# Exploring a minibinder interface with BolA-like protein 2

The target is BolA-like protein 2 from Endopterygota.

Target sequence: MALPAKIRNPSKILRFFSIKRLLSEINSPLRMVYTEEHLKDKLQKGLDATHVEVVDESDGCGGKFSCIIVSEKFKGKPLLQRHRLVNTVLQEELKTIHAFSQKTFTPEQWEENQN

Starting binder: GPDDDDLFSGAFRDDDADITFTIYLAFDKDTIKAAVDYEGELKPVNLEILSRDGNNYRAEIDFNGYRYRFDIIDREIDMNSFRRIQ

Modelled complex:
Amino acid sequence: MALPAKIRNPSKILRFFSIKRLLSEINSPLRMVYTEEHLKDKLQKGLDATHVEVVDESDGCGGKFSCIIVSEKFKGKPLLQRHRLVNTVLQEELKTIHAFSQKTFTPEQWEENQN
Amino acid sequence: GPDDDDLFSGAFRDDDADITFTIYLAFDKDTIKAAVDYEGELKPVNLEILSRDGNNYRAEIDFNGYRYRFDIIDREIDMNSFRRIQ
């Protein structure tokens, strides 16, 4: 297929092809601004969690989160071990997130919390 | 060790020192004990209480040659209060 008619300007043609070349040349990861959905998905998959809540506690800085995590994988584990397990799941994200706190429950503990 | 039900943990980043570490607070009746987990090594740290209003505290720790200040509100570190003090 020919180039679109609006790519006659040299700077526009350069942008079209250079974006593909630029993306391949800047092969370094960009500084990530993580979202609630990213953290939730990773925690759900990494901990086989039955319930995850993630709240962005920052005022637009994109880097302070608190969460509630419910997982059978916490059964028989003291809180220190649970928190270390969660931190391992998010080890890459925690390199750039400014603050992260958590509350962990087994499904049984979570049901008791709900009455 | 401290009761598991009376434990807070929060991971915090110091961009200038290029480190991330976890502060654990253990609450036992009239005392708060603190430890820092950095790169898998857990070390107790001295928690200096600067002021107290009921169950709310302004506190500082020394870790890795730096001093950090934060507020403890309702047994949790207020994430927006955490900062390095020169």

All structures and outcomes here are computed predictions, not experimental measurements.

## Around the edges of the interface

What does Y24Q + E76Y do, given that binder Tyr24 rests against target Leu80 and binder Glu76 forms a salt bridge with target Lys103?

Result: Predicted binding is greatly reduced. The mutant cannot be placed reliably on the target, and losing either the aromatic contact or the charge pair could be responsible.

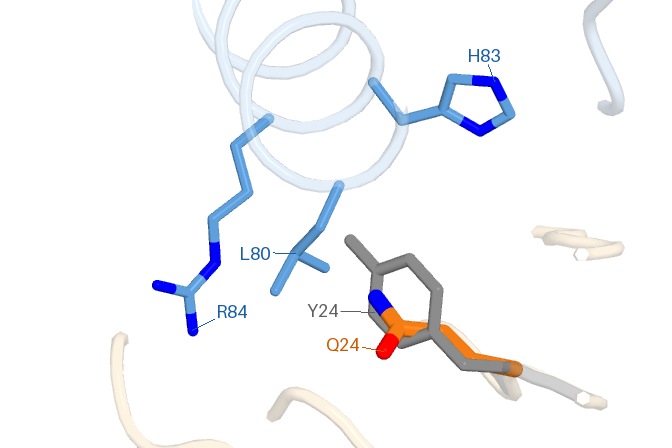
Y24Q overlaid on the earlier pose, with the old side chain gray, the new one orange, and target Leu80, His83 and Arg84 blue. The close-ups each come from a single predicted structure, whose polar contacts are dashed; only those that persist from model to model count as bonds in the text.

Binder Ser9 hydrogen-bonds to target His83, and binder Asn80 to target Lys64. What happens with S9T + N80D?

Result: The modelled interface deteriorates sharply. Thr9 keeps the hydrogen bond and Asp80 makes a salt bridge with target Lys64, so the contacts do not explain the drop.

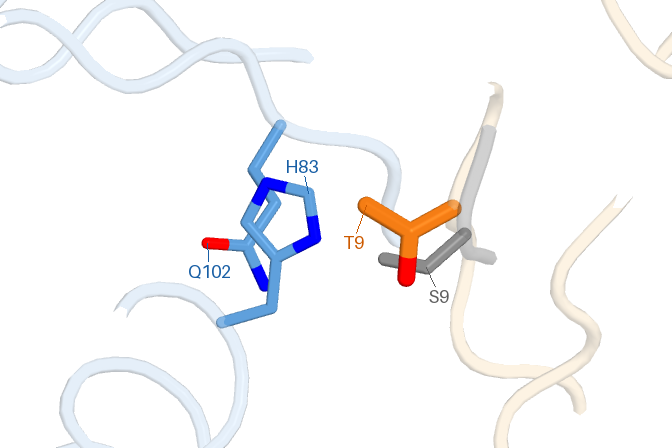
S9T beside target His83 and Gln102.

How does E76Y + N80T fare, replacing the binder loop residues that bond to target Lys103 and Lys64?

Result: This mutant is expected to be a much weaker binder, and its position is uncertain. It shares E76Y with the first mutant, which casts suspicion on the lost salt bridge without isolating it.

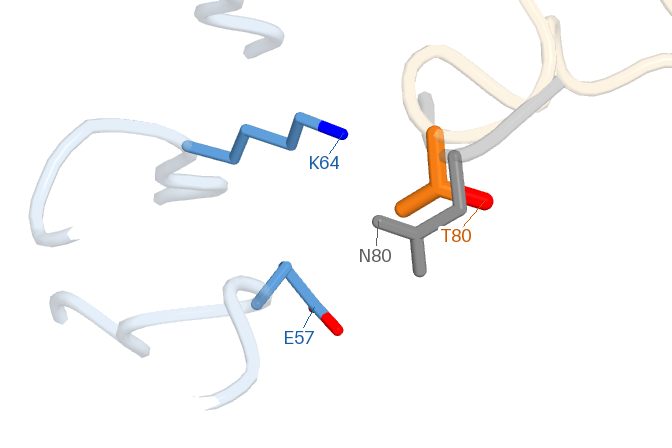
N80T overlaid on the earlier pose, near target Glu57 and Lys64.

Binder Met79 lies across target Glu57, Lys64 to Ser66 and Ala99 to Ser101, while binder Asp5 has no lasting contact. What comes of D5M + M79T?

Result: Predicted binding is strongly reduced. Met5 finds no partner, and Thr79 hydrogen-bonds to target Glu57 but otherwise meets only Lys64 and Ala99. Threonine is probably too short to cover the patch that flexible, hydrophobic methionine spans.

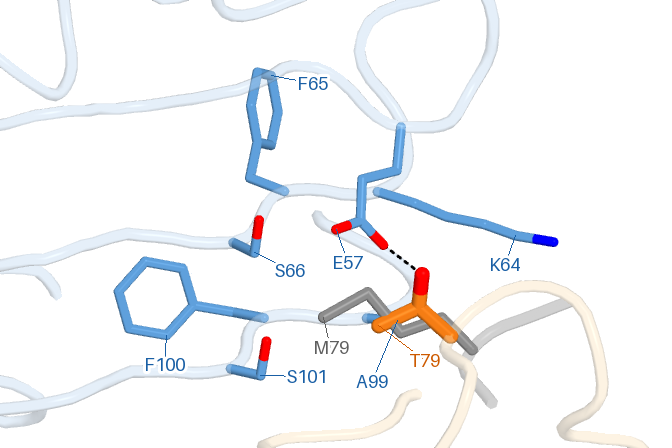
M79T among target Glu57, Lys64 to Ser66 and Ala99 to Ser101.

What about T20S + N80T, where binder Thr20 touches target Leu94 and hydrogen-bonds to its backbone, and binder Asn80 bonds to target Lys64?

Result: The modelled interface deteriorates badly. Ser20 only grazes target Leu94 and Lys95, Thr80 touches target Lys64 without bonding, and binder Phe12 and Arg13 shift their contacts. The missing hydrogen bonds are a plausible cause.

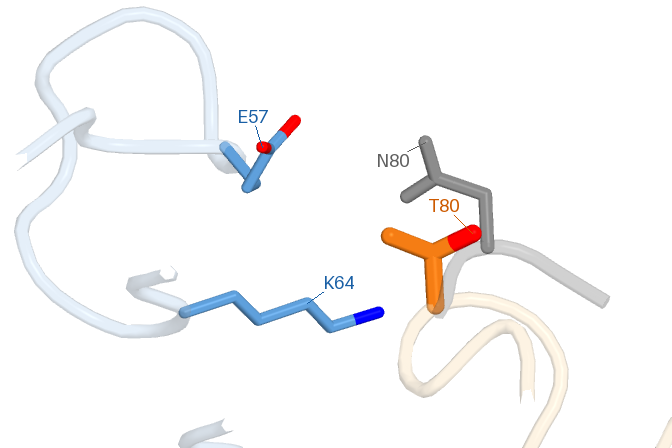
N80T beside target Glu57 and Lys64.

## The first strand and its neighbours

Binder Ala11 touches target Leu94 and pairs backbone to backbone with target Phe100, while binder Pro2 makes no steady contact. What does P2L + A11T do?

Result: Predicted binding is improved, and this mutant replaces the start as the best design so far. Thr11 keeps alanine's contacts and adds a hydrogen bond to target Asn87, although binder Arg13 leaves target Lys95 and Thr96. Threonine suits strands and Leu2 has no steady partner, so A11T is the likelier contributor, but it is not tested alone.

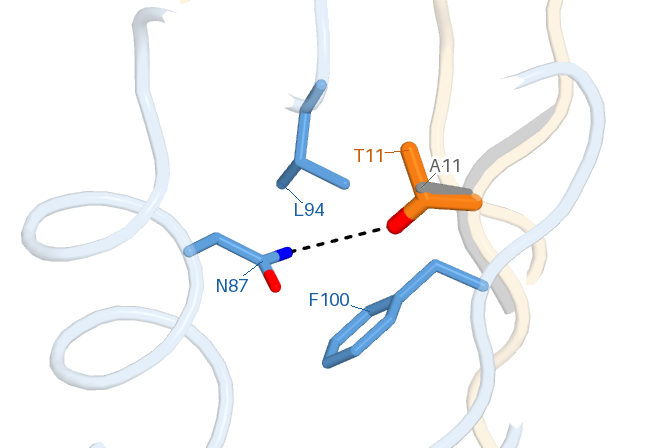
A11T with target Asn87, Leu94 and Phe100.

How does F8N + S9Q play out, when binder Phe8 leans on target Ser101 and binder Ser9 bonds to target His83?

Result: A much weaker binder is expected. Asn8 loses touch with the target, and Gln9 stays against His83 but bonds to the backbone of target Gln102 instead. Binder Phe12 and Met79 also shed contacts, suggesting a shift that gains elsewhere do not repay.

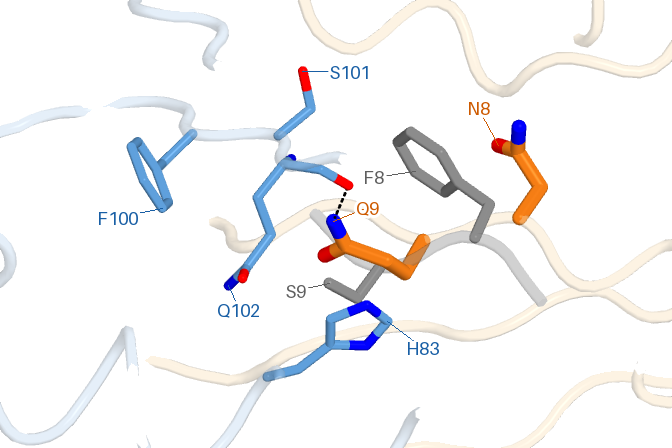
S9Q and F8N near target His83, Ser101 and Gln102.

In the best design so far, binder Asp4 and Leu7 both touch target Leu79, and Asp4 hydrogen-bonds to its backbone. What follows from D4G + L7I?

Result: Predicted binding is sharply reduced. Ile7 still meets target Leu79, but Gly4 disengages and binder Asp15 loses its hydrogen bond to target His98. Glycine's flexibility or isoleucine's different branching may loosen the fit.

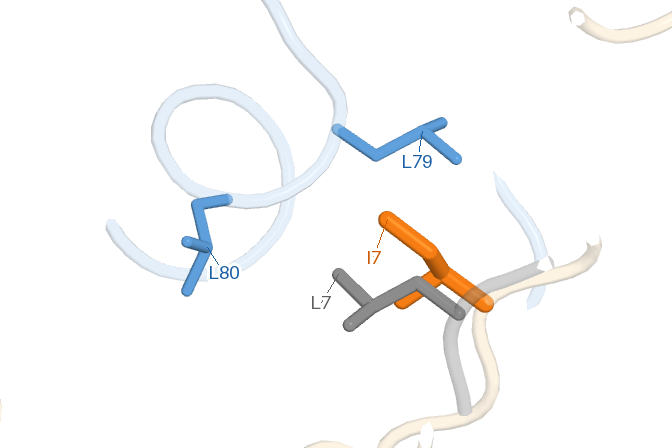
L7I beside target Leu79 and Leu80.

What is the effect of S9R + Y24F, at the binder positions touching target His83 and Leu80?

Result: The modelled interface deteriorates severely, with no dependable bound arrangement. Arginine may be too bulky for serine's place, though the loss of tyrosine's hydroxyl could also matter.

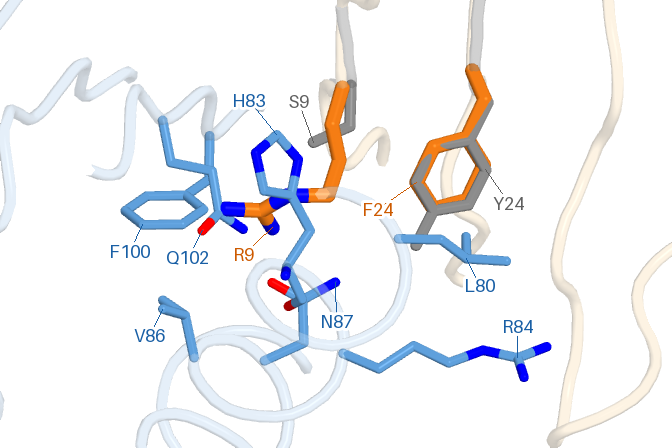
S9R and Y24F overlaid on the earlier pose, near target Leu80, His83 and Arg84.

Binder Asp15 hydrogen-bonds to target His98, and binder Glu76 pairs with target Lys103. Where does D15N + E76Y lead?

Result: Predicted binding is greatly reduced, and the mutant has no clear placement. Both changes remove negative charge, which may weaken attraction to this lysine- and arginine-rich target.

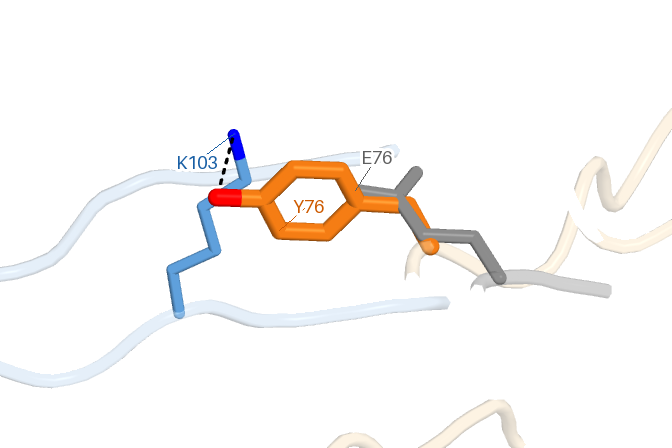
E76Y beside target Lys103.

## Facing the target helix

What happens with L7A + L42V, given that binder Leu7 sits against target Leu79 and binder Leu42 brushes target Leu80 and Arg84?

Result: The mutant is expected to be a far weaker binder. Val42 settles against target Leu80 and the backbone of binder Gly40 bonds to target Arg84, but Ala7 hardly reaches target Leu79. The lost hydrophobic contact probably outweighs those gains.

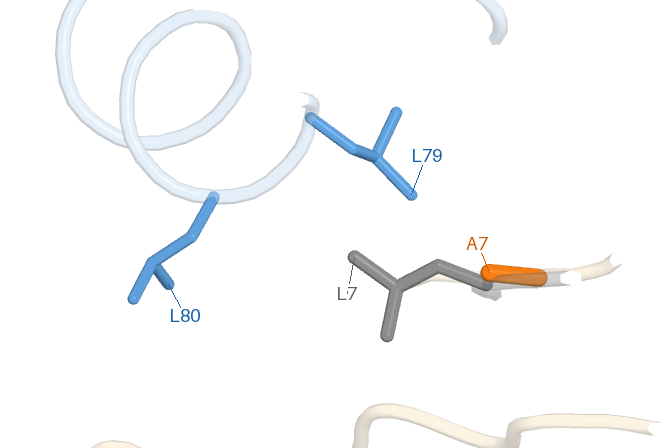
L7A near target Leu79 and Leu80.

Binder Asp4 bonds to the backbone of target Leu79, binder Asp37 forms a salt bridge with target Arg84, and binder Lys33 and Gln86 lack steady contacts. How does D4L + K33E + D37E + Q86D fare?

Result: The modelled interface improves, and all four changes are carried forward. Glu37 keeps the salt bridge, while Leu4 only skims target Leu79, so the old hydrogen bond there appears dispensable. The contacts offer no clear explanation, although the extra negative charge may complement the target.

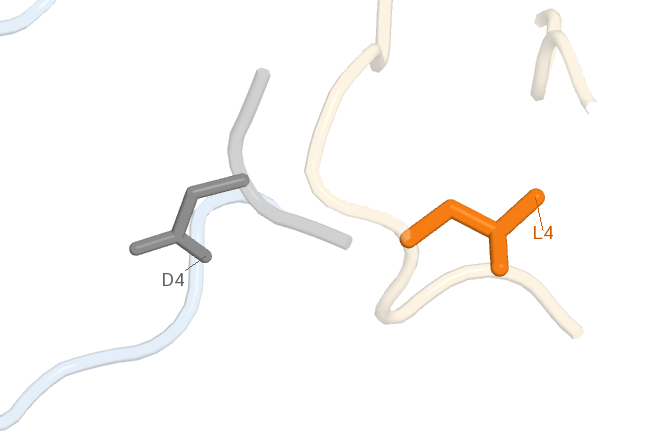
D4L, with the old binder overlaid on the new pose.

## Along the paired strands and flanking loops

Binder Leu7 now touches target Leu79 and Leu80, and binder Phe12 touches target Ala99. Binder Arg13 pairs with the backbone of target His98, a residue that binder Asp15 also bonds to. What does L7F + F12I + R13M + D15N do?

Result: Predicted binding is drastically reduced. No trustworthy complex emerges, so the damage cannot be traced to any one change.

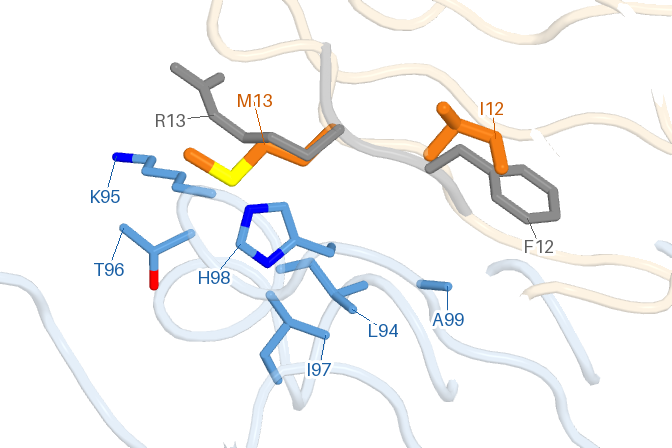
R13M and F12I overlaid on the earlier pose, along target Leu94 to Ala99.

What about L2M + Y24L, where binder Leu2 grazes target Leu80 and binder Tyr24 rests against it?

Result: The modelled interface deteriorates markedly, despite new hydrogen bonds from binder Ser9 and Thr11. Met2 has no steady contact and Leu24 scarcely reaches target Leu80. Leucine is hydrophobic but may lack the reach of tyrosine's ring.

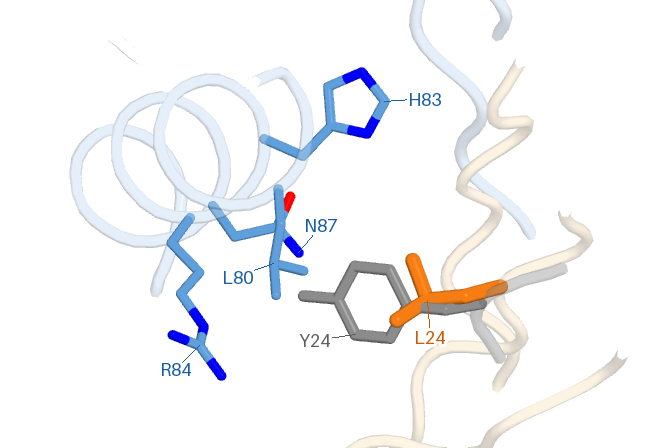
Y24L facing target Leu80, His83, Arg84 and Asn87.

Binder Phe12, Arg13 and Asp15 engage target Ala99 and His98, while binder Leu42 brushes target Leu80 and Arg84. What comes of F12V + R13V + D15N + L42R?

Result: A far weaker binder is expected, with no reliable placement. The valines may cover too little surface, and Arg42 could repel target Arg84.

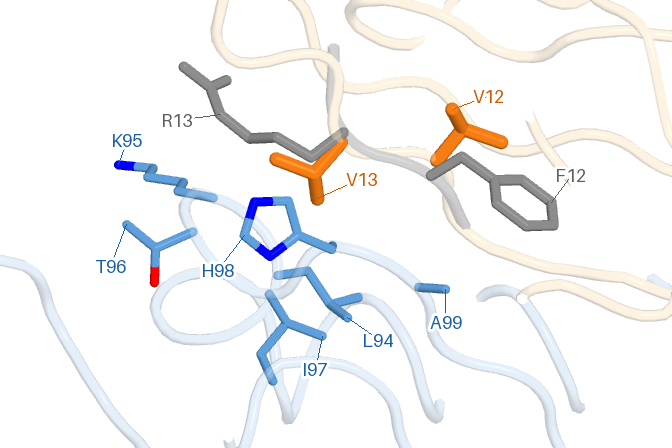
R13V and F12V overlaid on the earlier pose, along target Leu94 to Ala99.

How does L4Y + F12Y turn out, with binder Leu4 skimming target Leu79 and binder Phe12 lying on target Ala99?

Result: Predicted binding is reduced, though less than in the earlier losses. Tyr4 remains peripheral, Tyr12 moves to target His98, and binder Asp15 and Met79 lose contacts. The added hydroxyl may steer the ring away from the target's nonpolar alanine.

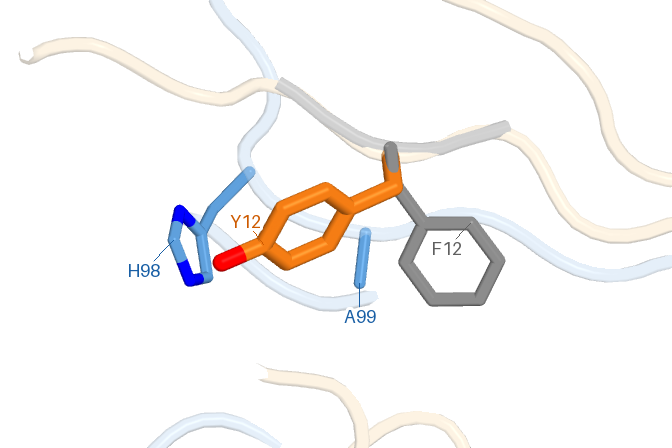
F12Y beside target His98 and Ala99.

Binder Asp3 touches target Pro78, and binder Met79 now covers target Glu57, Lys64, Phe65 and Ala99. What is the effect of D3Y + M79D?

Result: The modelled interface deteriorates steeply, leaving the binder's position uncertain. Like threonine, aspartate is probably too short and polar for this patch, and it may also repel target Glu57.

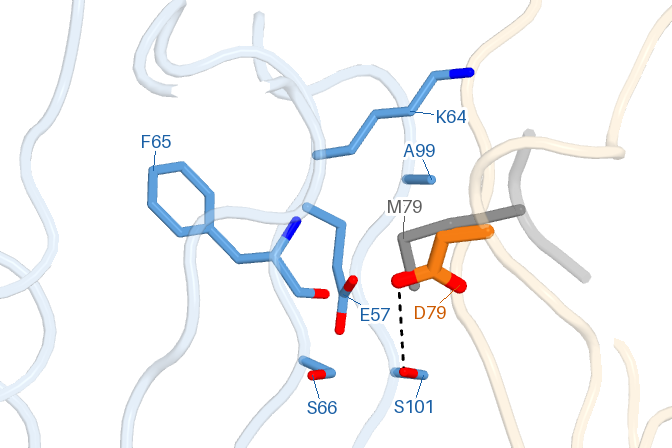
M79D overlaid on the earlier pose, near target Glu57, Lys64, Phe65 and Ala99.

What happens with L4V + G10A, where binder Leu4 lightly touches target Leu79 and binder Gly10 grazes target Phe100?

Result: Predicted binding is improved, and both changes are kept. Val4 and Ala10 make only glancing contacts, but binder Leu2 and Leu42 close in on target Leu80, and binder Thr20 regains its bond to target Leu94. Binder Asp15 and Met79 give up some contacts. Alanine may stiffen the strand, though its effect cannot be separated from valine's.

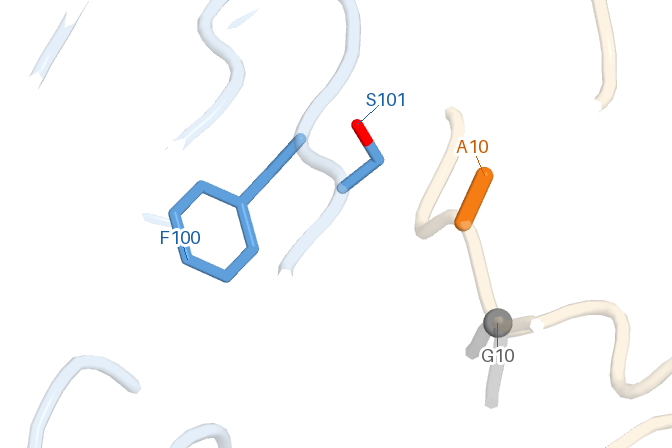
G10A beside target Phe100 and Ser101.

## What this target wants

That last mutant is the best design overall and is expected to be a much stronger binder than the start. It carries P2L + D4V + G10A + A11T + K33E + D37E + Q86D, and its interface is modelled with confidence.

Final binder: GLDVDDLFSATFRDDDADITFTIYLAFDKDTIEAAVEYEGELKPVNLEILSRDGNNYRAEIDFNGYRYRFDIIDREIDMNSFRRID

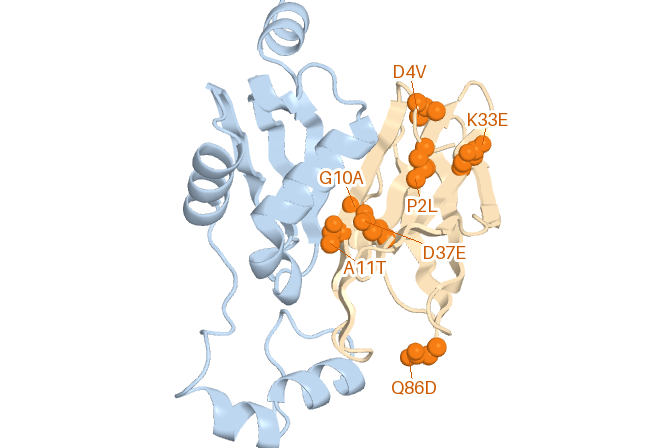
The final complex, with the target pale blue, the binder pale orange and side chains that differ from the start as orange spheres.

The predictions favor a binder strand that pairs with the target's backbone, joining binder Thr11 to target Phe100 and binder Arg13 to target His98. Every mutant combines changes, so side-chain preferences are inferences. Along that strand, they point to phenylalanine at 8 and 12, a small serine at 9 to bond with target His83, alanine at 10 and threonine at 11, although its bond to target Asn87 is absent from the final model.

Target Leu79 and Leu80 appear to want hydrophobic cover, chiefly from binder Leu7 and Tyr24, helped by Leu2 and Leu42. The target's sheet suits the long, nonpolar side chain of binder Met79. Around these patches, the models favor acidic binder Glu37 and Glu76 opposite target Arg84 and Lys103, and hydrogen bonds from binder Thr20 and Asn80 to target Leu94 and Lys64.

The predictions argue against shrinking binder Leu7, Tyr24 or Met79, enlarging Ser9, replacing Phe8 or Phe12, or removing the charge of Glu76. Even conservative swaps at contact positions appear in mutants with large predicted losses, whereas the improved mutants keep the main contacts and adjust the residues around them.